Student: What surface does the binder cover on this target, a lipid/polyisoprenoid-binding YceI-like domain-containing protein from Lewinellaceae?

Target: MRTLVFCLSFCLSAAFFSCENEYENVVPTIEDQEISFTVDGQSVSFKALPDAQTGPGAIEYDGDQPSTNRLSVARADATGNTTINITANNLPLAKTDNGLDYVGQTTTPATIVIRSTEMSGSIYCPHVEASDVMTYEGQISFEKIAADGTLKGTFSSGKRRDGNPKLEAGVIDVKLSVTER

Starting binder: MSEEEKLKLQLIRLNIELIKIIAELVELKEEGIGDPDGREEFRKTQDQYNETEKRFKEVLKEYKELQQ

Predicted complex (target, then binder):
């Protein structure tokens, strides 16, 4: 029997029960792509699906209309029960021979949405805020998007609209589809 | 890949589609849905959510039947 989890440092007051067990890593992952962050001292990680067909992520770039430059990316965690979506608009990008450089001197505002649900498929009503969905106003920072679509950067939340804990130490390392106009 | 693994992967893909639609709904709500164009886009996106959730429930039922 192999120890499965090293998550004891995240157990605040609850029993610091071992998380040793029945998690099935039912989602194949691509090791070179990850989104991660810390919330309430707990580390959370999201990886790409092996075939990347459902959400590799995208950069939309238009040098003539830079206000339409946009990042969108979504990933699931190893259980498949938790998903994250990060979007950022108005990315200050400049095209180079080797990719798209980030030319801003500050972070770009980003919307971070996290949904945690079992594979039971809870009904979501868009007019009523679901308790399993968390929305964060945050920011993203990176230096460039490489020609192959690779983006390595950081993110965090400034605050959540309804006072939930902040996202800290966000790291994004993903390969995106690039659409240029 | 086994049938169970295929269905599990499909459920995860659908969960990813659902979070993308939710994020779009959040963005549309923040832009304001007081004008007719904004309300129409919101409704179309709600329909997309409902359709995707219906597919998720169908796949989930099949997945759970395999686990019995």
């Amino acid at each position: 029997m192999r120890t499965l989890v090293f998550c004891l440092s995240f157990c605040l007051s609850a029993a610091f029960f071992s998380c040793e067990n029945e998690y099935e890593n039912v989602v194949p992952t691509i090791e070179d792509q990850e989104i991660s962050f810390t919330v309430d001292g707990q580390s959370v990680s999201f990886k790409a699906l092996p075939d990347a067909q459902t959400g590799p992520g995208a950069i939309e770039y238009d040098g003539d209309q830079p206000s339409t430059n946009r990042l969108s990316v979504a990933r699931a965690d190893a259980t498949g029960n938790t998903t994250i979506n990060i979007t950022a608009n108005n990315l200050p990008l400049a095209k180079t021979d080797n990719g798209l450089d980030y030319v801003g001197q500050t972070t770009t505002p980003a919307t971070i949405v996290i949904r945690s649900t079992e594979m039971s498929g809870s009904i979501y009503c868009p007019h009523v805020e679901a308790s399993d969905v968390m929305t964060y106003e945050g920011q993203i920072s990176f230096e460039k998007i490489a020609a192959d679509g690779t983006l390595k950067g950081t993110f965090s939340s400034g605050k959540r609209r309804d006072g939930n804990p902040k996202l800290e130490a966000g790291v994004i390392d993903v390969k995106l589809s690039v659409t240029e106009r | 890949m086994s049938e169970e693994e295929k269905l599990k992967l499909q459920l995860i893909r659908l969960n990813i589609e659902l979070i993308k639609i939710i994020a779009e709904l959040v963005e549309l709500k923040e832009e304001g849905i007081g004008d007719p164009d904004g309300r129409e886009e919101f409704r179309k996106t709600q329909d997309q959510y409902n359709e995707t959730e219906k597919r998720f429930k169908e796949v989930l039922k099949e997945y759970k039947e395999l686990q019995q």

Tutor: Mainly through its first helix, it covers target strands carrying R70, A74, T83, N85, V113 and R115, plus loops around L49 and G80. Every structure and binding effect here is computed rather than measured.

Student: What do the binder swaps I12→T and K20→M do?

Tutor: Together they are expected to help. T12 keeps touching the target's G80 and adds L49, while M20 keeps the target's A74 and adds P56. Uncharged methionine plausibly suits that nonpolar patch. The pose shifts, and binder K8 gains a hydrogen bond to target N81. This mutant becomes the best design so far, and both swaps carry forward.

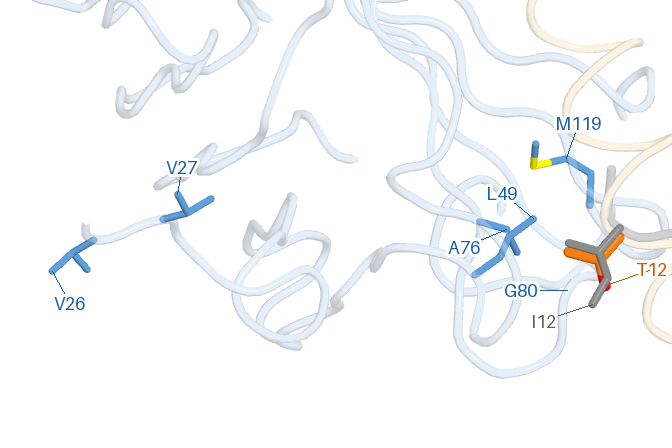
I12→T near target L49 and G80, with the old side chain gray, the new one orange and target residues blue. Each close-up shows one of several predicted models, with close polar atoms joined by dashes; the text goes by what most predictions agree on, which may be fewer bonds.

Student: What about K8→Y with E30→I?

Tutor: That is expected to hurt badly, and no reliable pose emerges. K8 had hydrogen bonds to the target's N81 and T79 backbone, which tyrosine may not reproduce. E30 only grazed target T111. We keep neither swap.

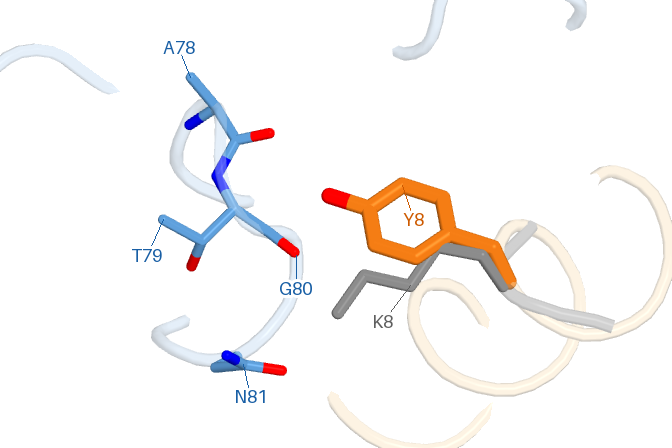
K8→Y overlaid on the earlier pose, beside target T79 and N81.

Student: And I16→Y, A23→Y and E30→R?

Tutor: They are expected to hurt greatly, leaving the binder's placement uncertain. I16 sat against the target's P56, A74, R75, A76 and T83, and A23 against its N85. Tyrosines may crowd these spots.

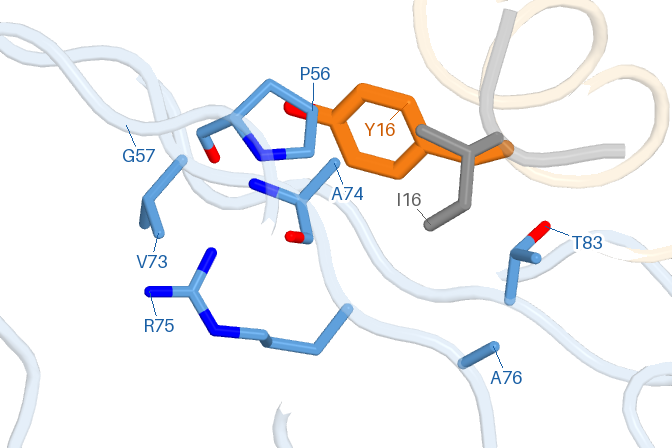
I16→Y overlaid on the earlier pose, near target P56, A74 and A76.

Student: How does L9→H with I19→Q and A23→L fare?

Tutor: It is expected to hurt severely, with no convincing pose. L9 had no stable contact, but I19 nestled among the target's T83, I84, N85, V113, I114 and R115. Burying a polar amide there could be costly, as could enlarging A23.

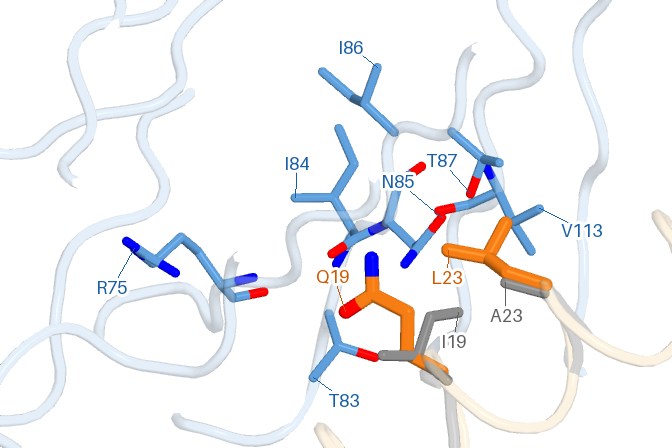
I19→Q and A23→L overlaid on the earlier pose, near target T83, N85 and V113.

Student: Suppose we combine L9→M, I19→K and E27→G.

Tutor: The combination is expected to hurt a lot, and the binder finds no clear position. Lysine would bring positive charge near the target's R115. Glycine removes the side chain that formed a salt bridge with target R70 and a hydrogen bond with N89.

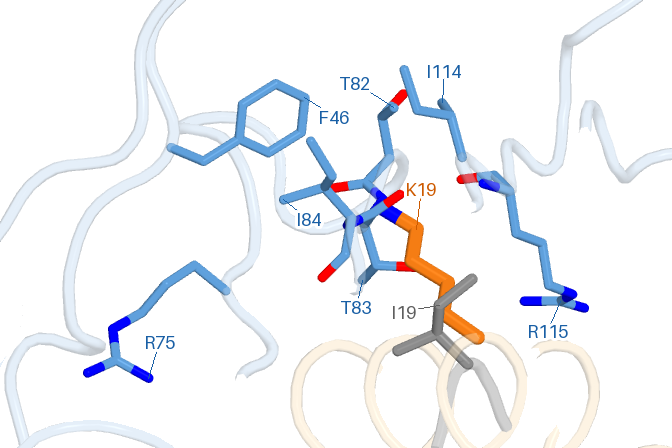
I19→K overlaid on the earlier pose, near target T83 and R115.

Student: What happens with K8→R, L9→F and I16→P?

Tutor: These are expected to hurt heavily, giving no trustworthy pose. Proline is my main suspect: it lacks the backbone hydrogen a helix needs, and it replaces a residue resting on the target's A74 to A76.

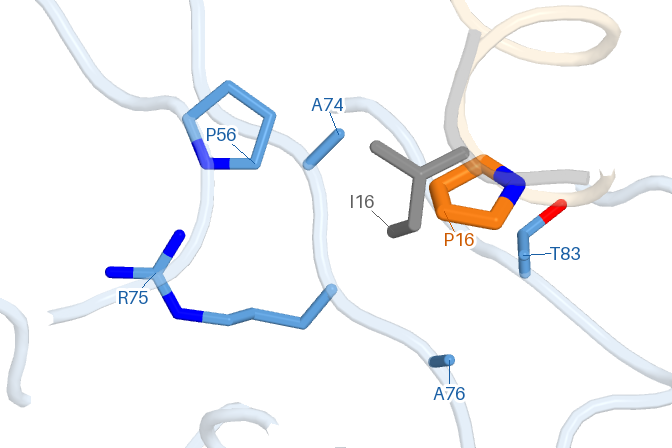
I16→P overlaid on the earlier pose, near target A74, R75 and A76.

Student: How about I19→Q with E27→Y?

Tutor: The pair is expected to hurt sharply. The pose shifts, and neither new residue holds a lasting contact, so position 19's packing and the bridge to target R70 both go. Binder N15, I16 and M20 also lose the target's G80, A76 and A74, respectively.

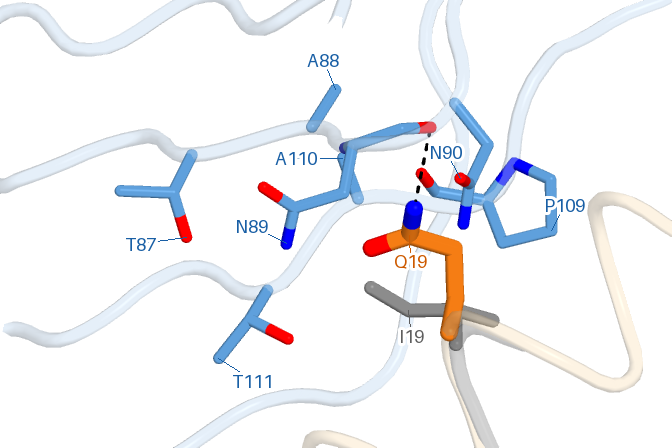
I19→Q with the old binder overlaid on the new pose, near target T87, N89 and T111.

Student: And K8→R with E30→K?

Tutor: Binding is expected to stay about the same. K30 gains a hydrogen bond to the target's T111 and a salt bridge to its E137. However, R8 merely brushes target A78 and T79, and the shifted pose breaks binder E27's bridge to target R70. Gains and losses may cancel. The best design so far still has only T12 and M20 as changes.

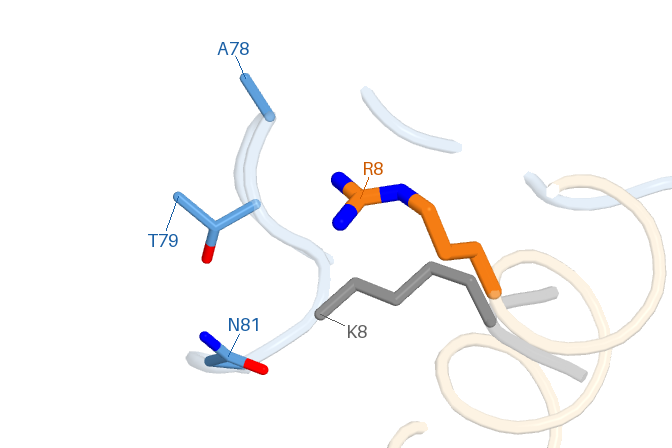
K8→R beside target A78, T79 and N81.

Student: What do I19→Y and V26→L do?

Tutor: They are expected to hurt greatly, and no dependable pose results. V26 only skimmed the target's T111, V113 and T135, whereas I19 was closely packed, so the aromatic ring is the likelier misfit.

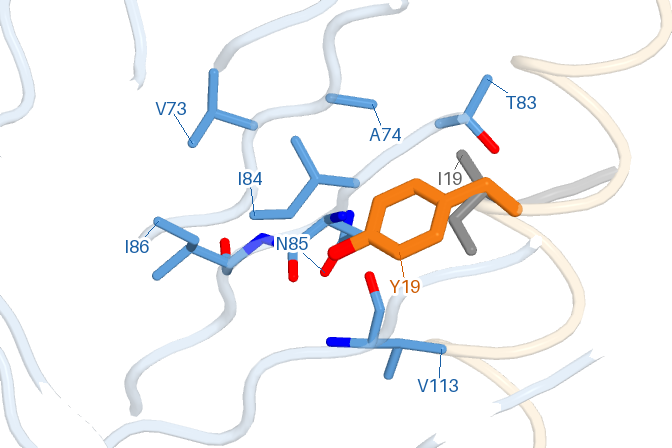
I19→Y overlaid on the earlier pose, near target T83, N85 and V113.

Student: What about L18→F, E27→D and E30→R?

Tutor: This mutant is expected to hurt binding badly, with its placement unresolved. Aspartate keeps the charge but may be too short to reach the target's R70 and N89. Phenylalanine could also disturb the packing L18 had against target R115.

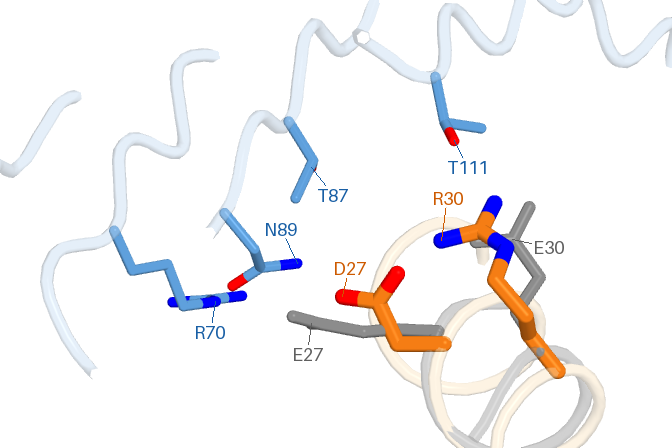
E27→D and E30→R overlaid on the earlier pose, near target R70, N89 and T111.

Student: And L9→H with N15→D?

Tutor: They are expected to hurt a great deal. D15 forms a salt bridge with the target's R115 and touches T83, but loses the hydrogen bond to G80's backbone. Asparagine can donate to a backbone carbonyl and charged aspartate cannot, which may explain it. The pose shifts, binder T12 leaves target G80, and binder I22 leaves target R115. H9, like L9, makes no stable contact.

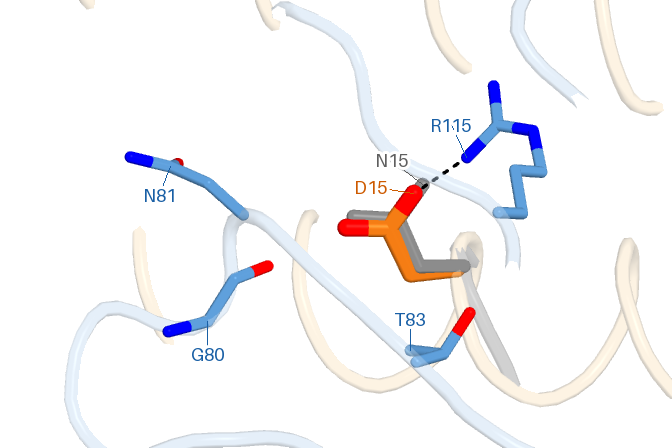
N15→D with the old binder overlaid on the new pose, near target G80, T83 and R115.

Student: How do T12→Y, I16→Q and I19→N fare?

Tutor: The set is expected to hurt severely, yielding no credible pose. Both isoleucines become polar amides, probably weakening the nonpolar core, while tyrosine adds bulk by the target's L49 and G80.

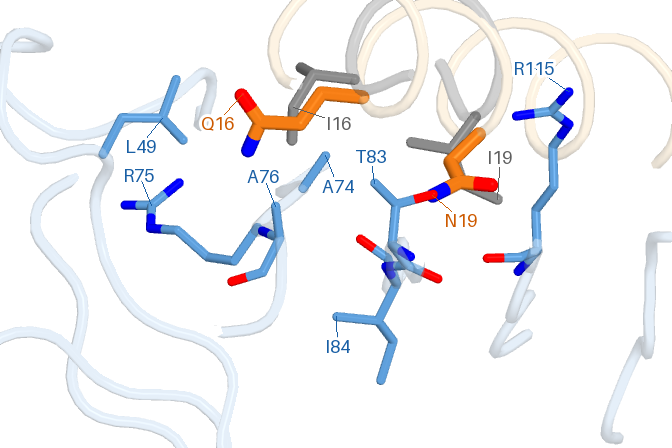
I19→N and I16→Q overlaid on the earlier pose, near target A76, T83 and R115.

Student: What about I19→V, V26→I and E31→Q?

Tutor: These are expected to help. Valine, branched and nonpolar like isoleucine, keeps the target's T83, I84, N85, V113 and R115, giving up I114. I26 only grazes target V113 and T135, and position 31 still has no stable contact. The contacts don't explain the gain or single out a swap. All three carry forward into the new best design so far.

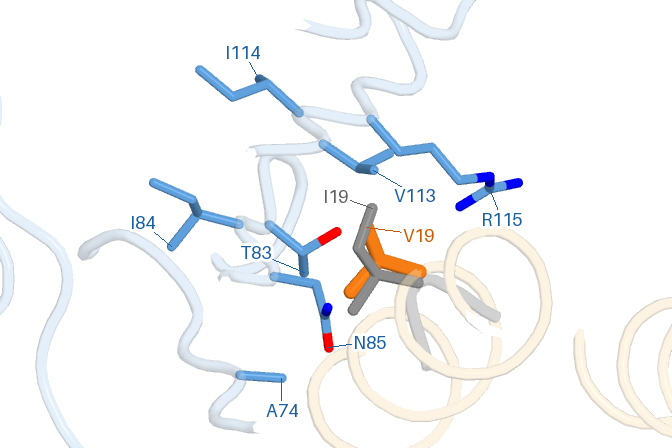
I19→V among target T83, I84, N85, V113 and R115.

Student: And I16→R with V19→R?

Tutor: That is expected to hurt heavily, with no reliable pose. Long, positive side chains replace compact nonpolar ones beside the target's R75 and R115, so crowding and repulsion are both plausible.

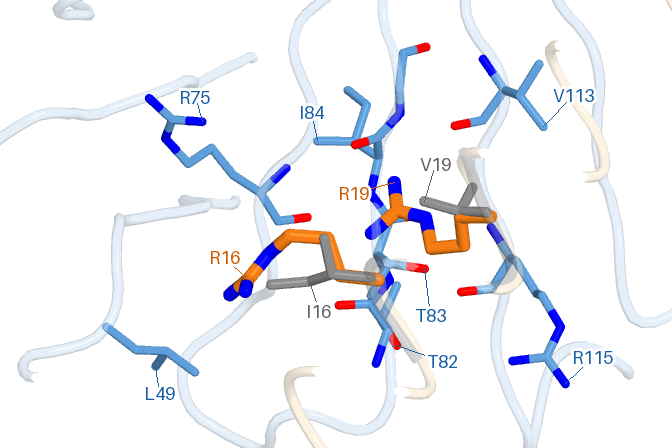
V19→R and I16→R overlaid on the earlier pose, near target R75, T83 and R115.

Student: What do L9→F and I16→M do?

Tutor: They are expected to hurt. In a shifted pose, F9 rests on the target's P28 and L49, where L9 only brushed L49 and D51. M16 adds target A74 and T83 to P56, R75 and A76. The added contacts don't explain the loss, though methionine's flexibility may carry a cost.

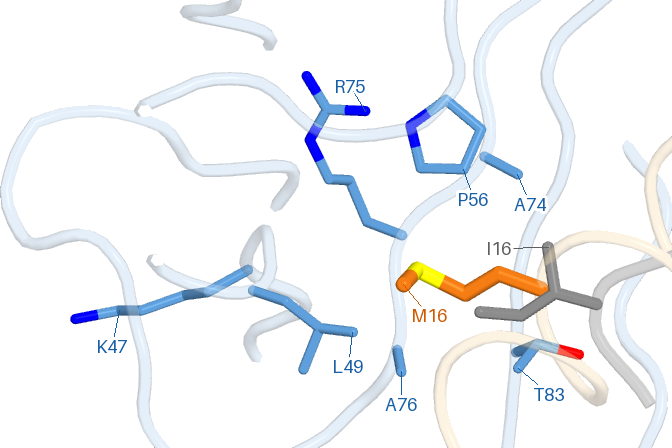
I16→M near target P56, A74, A76 and T83.

Student: How about L9→M, R13→F and V19→A?

Tutor: They are expected to hurt greatly, and the binder has no clear placement. Phenylalanine cannot make R13's salt bridge with the target's D51, and alanine may be too small to fill valine's space.

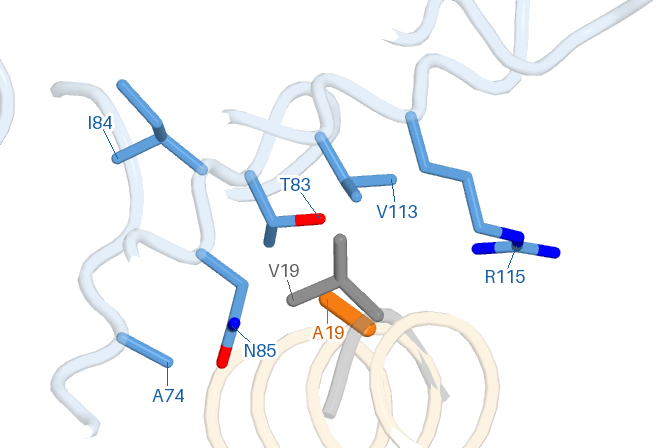
V19→A overlaid on the earlier pose, near target T83, N85 and V113.

Student: And T12→I, I16→D and E27→W?

Tutor: This mutant is expected to hurt binding severely. The binder adopts a different pose, where positions 12 and 16 have no lasting contact. W27 leans on the target's N89 without the old hydrogen bond or the bridge to R70. Aspartate probably suits the largely nonpolar patch under position 16 poorly.

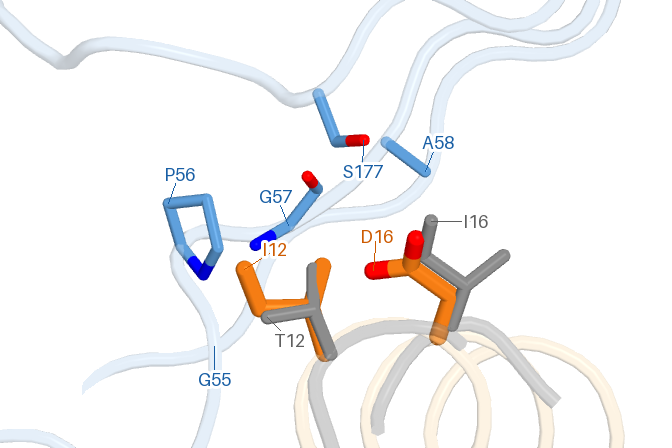
I16→D and T12→I with the old binder overlaid on the new pose, near target G55, P56 and G57.

Student: Which design comes out best overall?

Tutor: The one with I12→T, I19→V, K20→M, V26→I and E31→Q. It is predicted to bind better than the start, with a confidently modelled interface.

Final binder: MSEEEKLKLQLTRLNIELVMIIAELIELKEQGIGDPDGREEFRKTQDQYNETEKRFKEVLKEYKELQQ

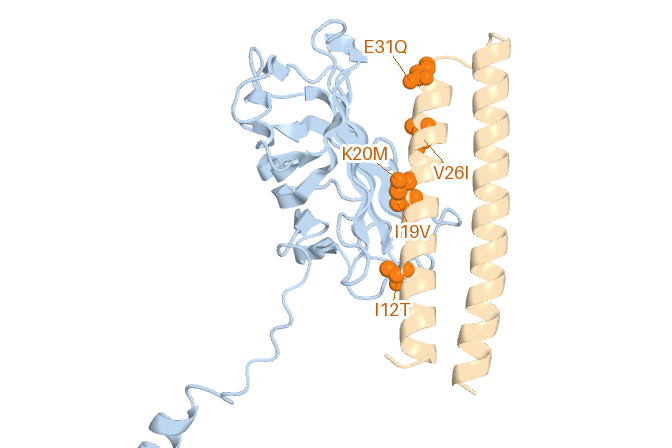
The final complex, with the target pale blue, the binder pale orange and changed side chains as orange spheres.

Student: So what does this target want from a binder?

Tutor: Swaps always come in groups here, so each position's preference is an inference. The predictions favor a compact nonpolar core: valine or isoleucine at binder position 19 against the target's T83, N85 and V113, and isoleucine at 16 against its P56 and A76. Around these, they favor threonine at 12, methionine at 20 and a small alanine at 23, with L18 and I22 against target R115.

They also favor keeping the polar anchors: binder K8 to target T79 and N81, R13 to D51, N15 to G80 and R115, and E27 to R70 and N89. They argue against charged, polar or aromatic residues at 16 and 19, proline within the helix, alanine at 19, and trading N15's backbone hydrogen bond for a salt bridge.